Scientist: The target is a winged helix-turn-helix transcriptional regulator from Actinomycetes.

Target sequence: MPGSGRRSLLRELSRGELTFGGLKAALPELSDKVLAERLAALVDRGIADRIAHRGYPNRVTYSLTEAGNTLRPLLIELYRTGTRLQELQRGL

Starting nanobody, numbered sequentially like the target: QVQLVESGGGLVQPGGSLRLSCAASRSISRFAFVGWYRQAPGKERESVASHVLEDTINYADSVKGRFTISRDNAKNTVYLQMNSLKPEDTAVYYCTTVDRRTSKESWGQGTQVTVSS

Predicted structure:
């Protein structure tokens, strides 16, 4: 269902920096491809940061941007509203 | 529309090596996901190796240390180097992508890898 995995991803990113593997472990219901797709979309829209940490090997983490944290309540409500509209359309 | 063509499969003895190639019809630098899946007879398709957002590489536990994913952006080609092959690696191997802008999933036709005496 659209929206449920997206709220979970936003929640995990708001809790702090996570690697892709950490996000996979926190969201086992999402396949690697779906997680990659959704994470890429958040990064491209400026809602999430991709942070490269110096080291060998390099480590990449993800977290919400300032804009992402500001938008998070709105995005969560948007997903809830979308779910409710789908339920009303079935009842119509 | 992205076309993906796999090659390099075949019959190999246990302990042997193969290098799979996946030629893409478009630049692979624009994909959110580029990777290899495999499907053995009677089993579900499973992830083998992937590049996520061009700088994160993941491997299935069963292939870590034996398989290496790589790519050549100039040739729009993704590779899977498979070393120390075992009979349980026998499967059809598929190249797959997710376009970063459209979220569109693409799959190749697959290439058979058979590891047998």
């Amino acid at each position: 269902m659209p929206g449920s995995g997206r709220r979970s991803l936003l929640r995990e990113l708001s809790r702090g920096e996570l690697t892709f593997g950490g996000l996979k472990a926190a969201l086992p219901e999402l396949s690697d491809k779906v997680l990659a797709e959704r994470l890429a979309a958040l990064v491209d829209r400026g809602i999430a940061d991709r942070i490269a940490h110096r080291g060998y090997p390099n480590r990449v983490t993800y977290s919400l941007t300032e804009a992402g944290n500001t938008l998070r309540p709105l995005l969560i409500e948007l997903y809830r509203t979308g779910t409710r509209l789908q339920e009303l359309q079935r009842g119509l | 529309q992205v076309q993906l063509v796999e090659s390099g499969g075949g019959l190999v003895q246990p302990g042997g090596s193969l290098r799979l190639s996946c030629a893409a019809s478009r630049s692979i630098s624009r994909f959110a996901f580029v990777g290899w899946y495999r499907q053995a007879p009677g089993k579900e398709r499973e992830s083998v190796a992937s590049h996520v957002l061009e700088d994160t590489i993941n491997y299935a536990d069963s292939v870590k240390g034996r398989f290496t994913i790589s790519r050549d952006n100039a040739k729009n080609t993704v590779y899977l180097q498979m070393n120390s092959l075992k009979p349980e690696d026998t499967a059809v191997y598929y190249c797959t992508t997710v376009d970063r802008r459209t979220s569109k999933e693409s799959w190749g036709q697959g290439t058979q890898v058979t590891v047998s005496s």

Colleague: Every structure here, and every gain, loss or tie, is a computed estimate rather than a measurement.

Scientist: What happens with A to I at position 32, in the binder's CDR1, and N to F at position 58, in CDR2?

Colleague: The predicted effect is negative, so the starting design remains the baseline. There, binder A32 grazes target A36 and A40, and binder N58 rests against target F20. Larger hydrophobic groups might seem to suit such neighbors, but the mutant has no reliable pose to show what goes wrong.

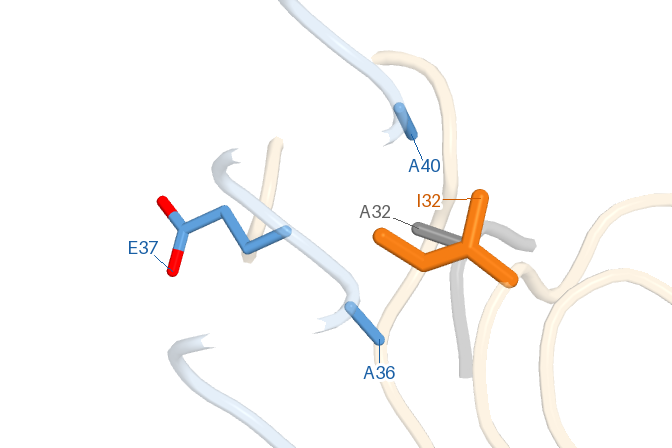
A to I at position 32 near target A36, E37 and A40, with the old side chain gray, the new one orange and target residues blue. The close-ups each come from a single predicted structure, whose polar contacts are dashed; the discussion ignores those that don't recur across predictions.

Scientist: How about F to W at position 33, in CDR1, with E to H at position 105, in CDR3?

Colleague: The calculation strongly disfavors it, and the binder cannot be placed with confidence. Binder F33 lies against target D32, K33 and A36, while binder E105 forms a salt bridge with K33. Tryptophan may crowd that helix, and histidine gives up the negative charge.

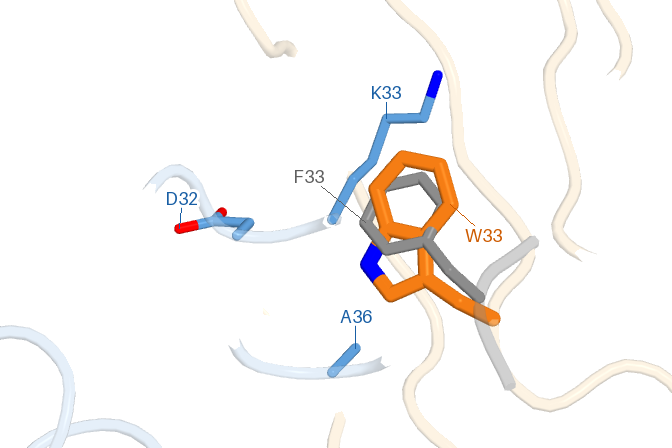
F to W at position 33, overlaid on the earlier pose, with target D32, K33 and A36.

Scientist: And L to E at position 53, in CDR2, with S to P at position 103, in CDR3?

Colleague: This mutant is favored by the calculation and becomes the baseline. Binder L53 sat against target L39, A40 and Y62; glutamate instead forms a salt bridge with target R50, hydrogen-bonds to Y62 and touches V60. Proline trades the serine's hydrogen bond to target E37 for packing along A40, A41 and D44.

The pose shifts too. Binder S50 gains a hydrogen bond to target D32, and binder D55 one to the V60 backbone, while binder T96 loses its hydrogen bond to target K33. Charge pairing and a stiffer loop could both contribute.

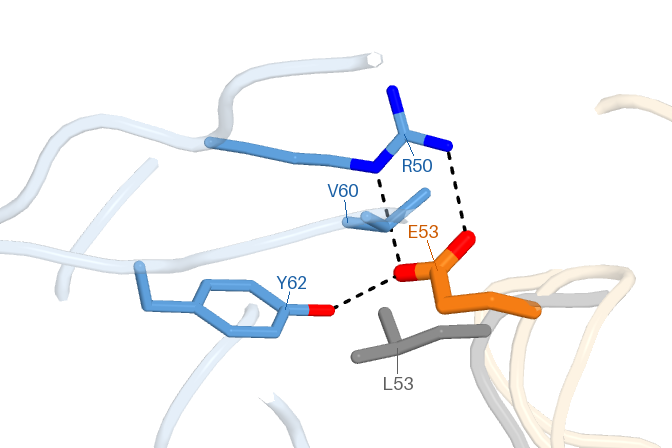
L to E at position 53, with the old binder overlaid on the new pose beside target R50, V60 and Y62.

Scientist: Within CDR3, what about T to V at position 96 and V to L at position 98?

Colleague: The predicted effect is about neutral, and the baseline stands. Leucine keeps the valine's contact with target E37 and reaches A36, but position 96 goes from packing against target K33 to hardly meeting it. Those small changes may offset each other.

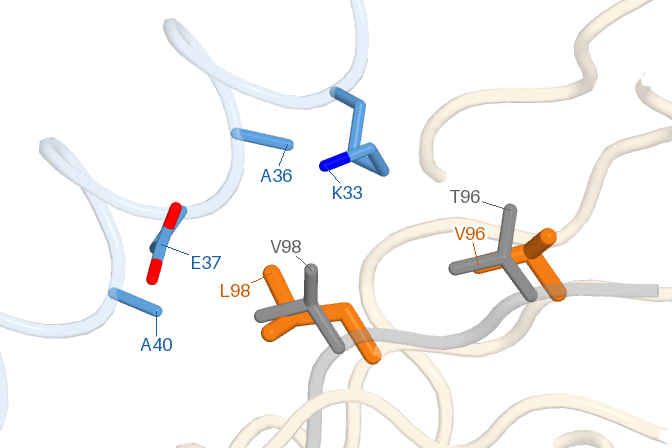
V to L at position 98 and T to V at position 96, with target K33, A36, E37 and A40.

Scientist: Suppose CDR3 takes V to E at position 98 and R to L at position 100.

Colleague: That is heavily disfavored, with no dependable pose. Binder R100 lies against target R50, so leucine would remove a close pairing of like charges. But binder V98 touches target E37, and glutamate could create a new repulsion there.

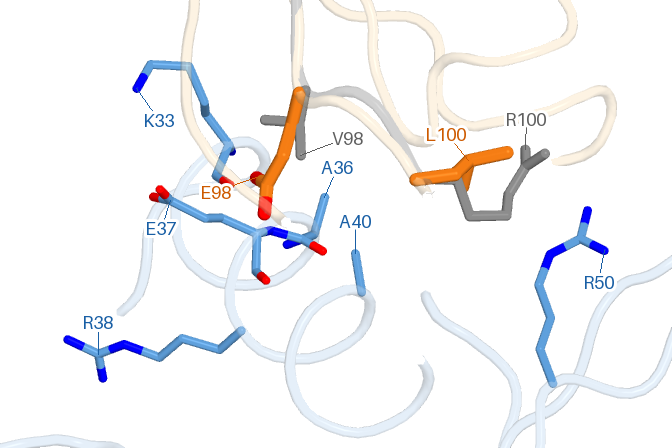
R to L at position 100 and V to E at position 98, overlaid on the earlier pose near target E37 and R50.

Scientist: In CDR1, what comes of A to N at position 32 and F to I at position 33?

Colleague: A large negative effect is predicted, and the placement is uncertain. Asparagine brings a polar group toward target A36 and A40, which the alanine only skims. Isoleucine may fail to replace the flat ring covering target D32, K33 and A36.

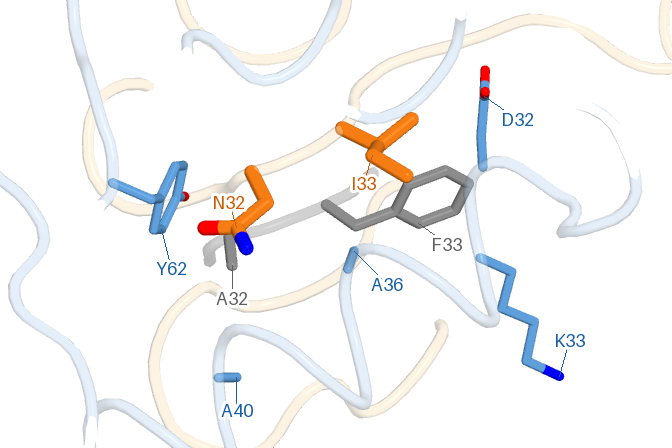
F to I at position 33 and A to N at position 32, near target D32, K33, A36 and A40.

Scientist: Take N to R at position 58, with R to K at position 101 in CDR3.

Colleague: The calculation disfavors the pair. Binder position 58 exchanges a hydrogen bond to target D32 for a salt bridge, while position 101 stays at the fringe of target D44. Binder S50 loses its packing against D32, so the long arginine may disturb the local fit despite its complementary charge.

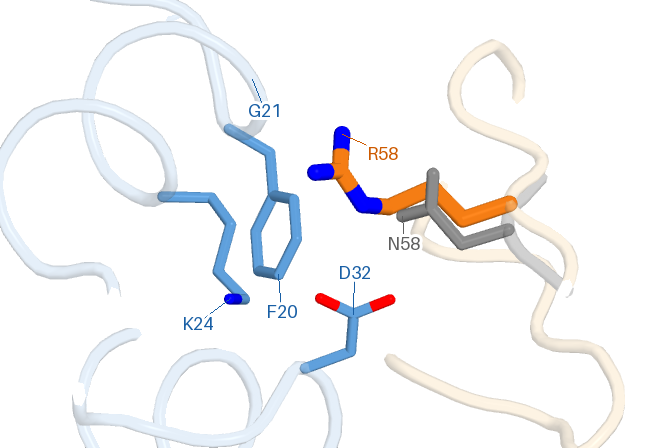
N to R at position 58, with target F20, G21, K24 and D32.

Scientist: What if CDR2 gets S to F at position 50 and V to Y at position 52?

Colleague: The predicted effect is strongly negative, and no convincing pose emerges. Binder S50 hydrogen-bonds to target D32, and binder V52 fits against F20 and D32. Two rings probably need more room than is available, and phenylalanine cannot supply the serine's hydrogen bond.

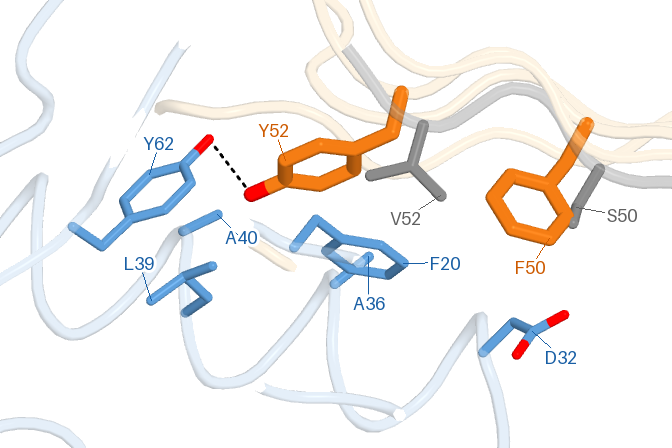
V to Y at position 52 and S to F at position 50, near target F20, D32 and A36.

Scientist: And S to R at position 50, with P to S at position 103?

Colleague: It too is sharply disfavored, without a trustworthy pose. Arginine could in principle pair with target D32, but may be too long for the serine's place. Restoring serine at 103 also removes the proline ring from target A40, A41 and D44.

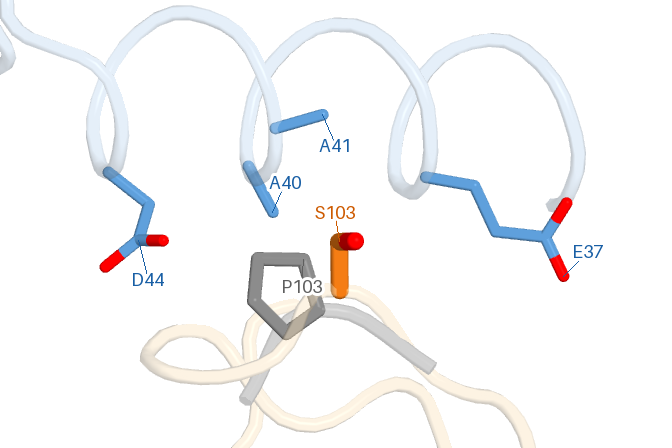
P to S at position 103, with target E37, A40, A41 and D44.

Scientist: How does V to E at position 52 fare with T to Q at position 96?

Colleague: The calculation disfavors it by a wide margin and leaves the pose unresolved. Glutamate would put a negative charge where valine meets target F20 and the acidic D32. Glutamine is also longer than the threonine resting on target K33, so either could be responsible.

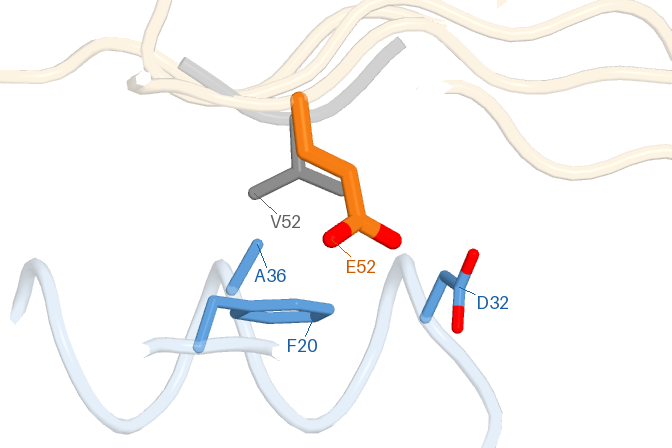
V to E at position 52, overlaid on the earlier pose, with target F20, D32 and A36.

Scientist: What about D to N at position 55, in CDR2, and E to M at position 105?

Colleague: The predicted effect is very negative, with no secure placement. Binder D55 hydrogen-bonds to the backbone of target V60, which asparagine might do less well. Methionine removes a like charge near target E37, but also sacrifices the salt bridge to K33.

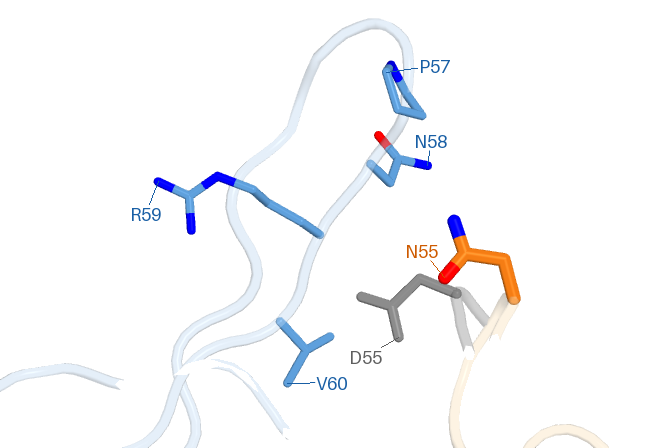
D to N at position 55, with target P57, N58, R59 and V60.

Scientist: Consider F to S at position 33 and D to S at position 55.

Colleague: This mutant is strongly disfavored and has no credible pose. Serine offers little of the ring's surface against target D32, K33 and A36, and may be too short to reach the V60 backbone from position 55.

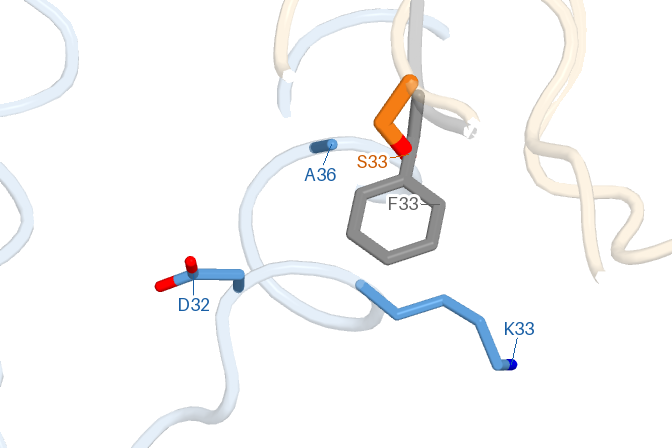
F to S at position 33, overlaid on the earlier pose, with target D32, K33 and A36.

Scientist: What follows from T to D at position 56, in CDR2, and P to G at position 103?

Colleague: The predicted effect is negative. Aspartate keeps the threonine's contact with target F20 and adds a hydrogen bond to the G21 backbone. Glycine, however, only brushes target E37 and A40, where proline packed along A40, A41 and D44. That lost packing, plus a looser loop, may outweigh the additions.

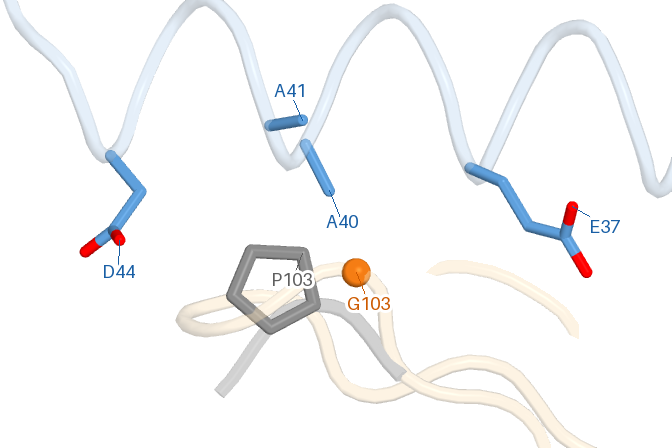
P to G at position 103, with target E37, A40, A41 and D44.

Scientist: And S to Y at position 50, with E to K at position 105?

Colleague: The calculation weighs heavily against it, and yields no firm pose. Tyrosine retains a hydroxyl but holds it much farther out than the serine that bonds to target D32. Lysine at 105 would turn attraction to target K33 into repulsion.

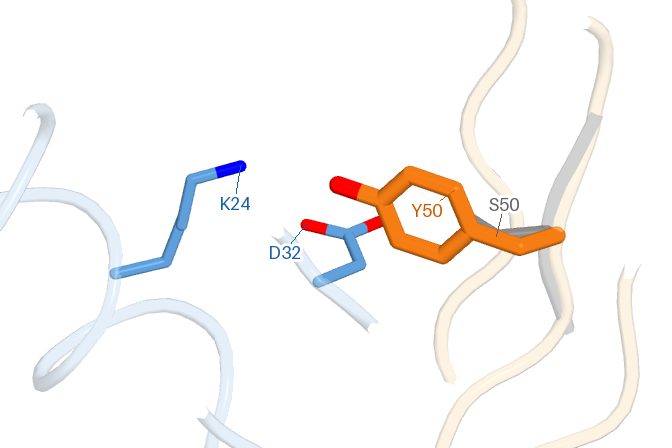
S to Y at position 50, with target K24 and D32.

Scientist: Suppose V to L at position 98 comes with P to K at position 103.

Colleague: That combination is disfavored. Leucine again touches target A36 and E37. Lysine keeps contact with A40 and A41 and forms a salt bridge with D44, but binder F33 loses its packing on target A36. Since the leucine appeared in a neutral mutant, replacing proline is the likelier cost.

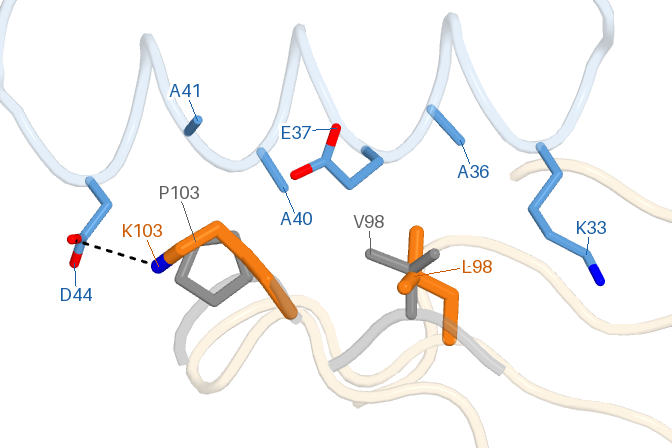
P to K at position 103 and V to L at position 98, near target A36, E37, A40, A41 and D44.

Scientist: What about A to I at position 32, with T to G at position 102 in CDR3?

Colleague: The predicted effect is positive, and both mutations enter the baseline. Isoleucine packs against target A36 and A40, which alanine scarcely reached. Binder T102 had no lasting contact, whereas glycine's backbone hydrogen-bonds to target D44, perhaps because it bends more freely. Binder V98 and E105 also gain packing on target K33. The same isoleucine was disfavored alongside F58, so its partner mutation or the shifted pose may matter.

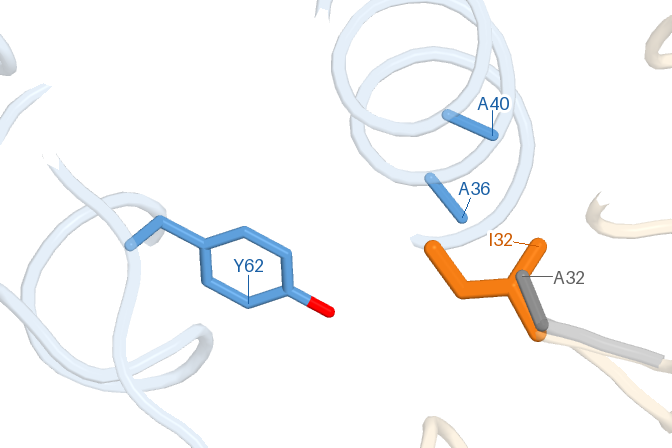
A to I at position 32, with target A36, A40 and Y62.

Scientist: How about E to D at position 53 and R to Y at position 100?

Colleague: The calculation disfavors this mutant. Aspartate preserves the salt bridge to target R50 and the hydrogen bond to Y62, but no longer packs against Y62. Tyrosine lies against R50 without the arginine's like charge. Binder I32 gains contacts, and binder V98 trades target K33 for A36. These mixed changes don't clearly explain the decline.

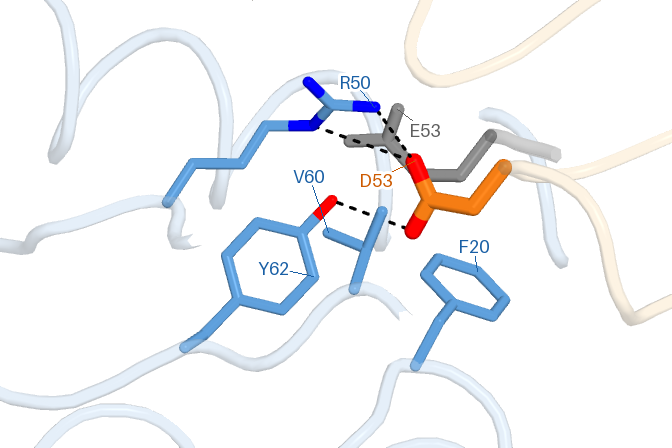
E to D at position 53, with target F20, R50, V60 and Y62.

Scientist: And V to I at position 98, with D to R at position 99, both in CDR3?

Colleague: This pair is favored and is carried forward. Isoleucine meets target K33 and E37 as valine did, and position 99 still only grazes A40. Binder V52 gains packing on target D32, while binder T96 and E105 lose theirs on K33. The contacts offer no clear cause, though added positive charge might suit a helix bearing E37 and D44.

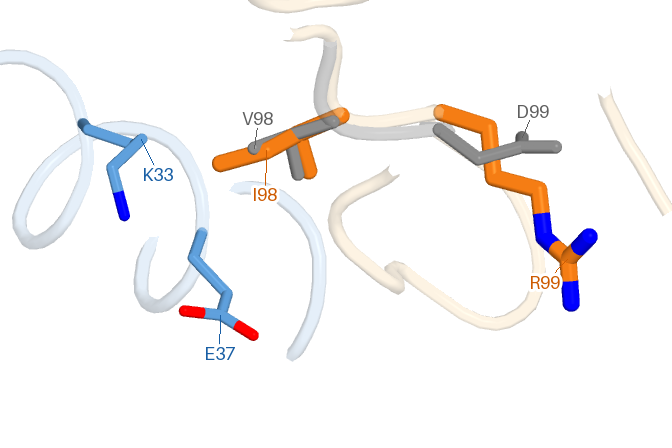
V to I at position 98 and D to R at position 99, with target K33 and E37.

Scientist: Which design comes out best overall?

Colleague: That one, carrying binder I32, E53, I98, R99, G102 and P103. The calculation strongly favors it over the start, although confidence in its interface is only moderate.

Final sequence: QVQLVESGGGLVQPGGSLRLSCAASRSISRFIFVGWYRQAPGKERESVASHVEEDTINYADSVKGRFTISRDNAKNTVYLQMNSLKPEDTAVYYCTTIRRRGPKESWGQGTQVTVSS

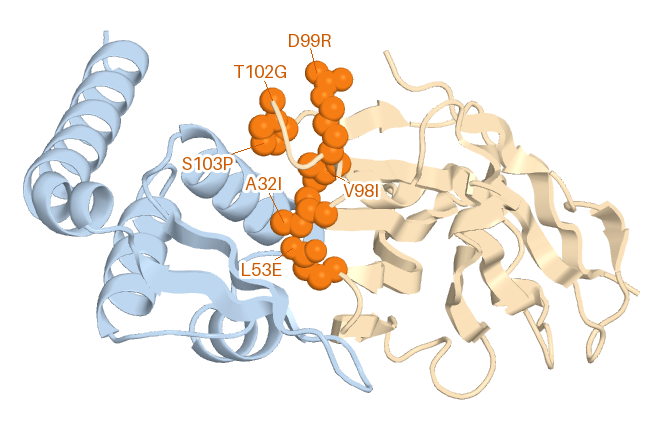
The final complex, with the target pale blue, the binder pale orange and side chains that differ from the start as orange spheres.

Scientist: So what does this target want from a binder?

Colleague: The mutations came in pairs, so individual preferences are inferences. Along the target helix from D32 to D44, the predictions favor close hydrophobic packing: binder I32 against A36 and A40, F33 across D32, K33 and A36, a branched side chain at 98, and proline at 103, with G102 bonding to D44 through its backbone.

They also favor well-placed polar partners. Binder S50 and N58 hydrogen-bond to target D32, binder E105 pairs with target K33, and binder E53 engages target R50 and Y62. Compact binder V52 and T56 cover target F20.

They argue against bulk at binder position 50, acids at 52 or 98, and replacing F33, D55, P103 or E105. An extra salt bridge alone is no assurance of better predicted binding, especially when nearby packing is lost.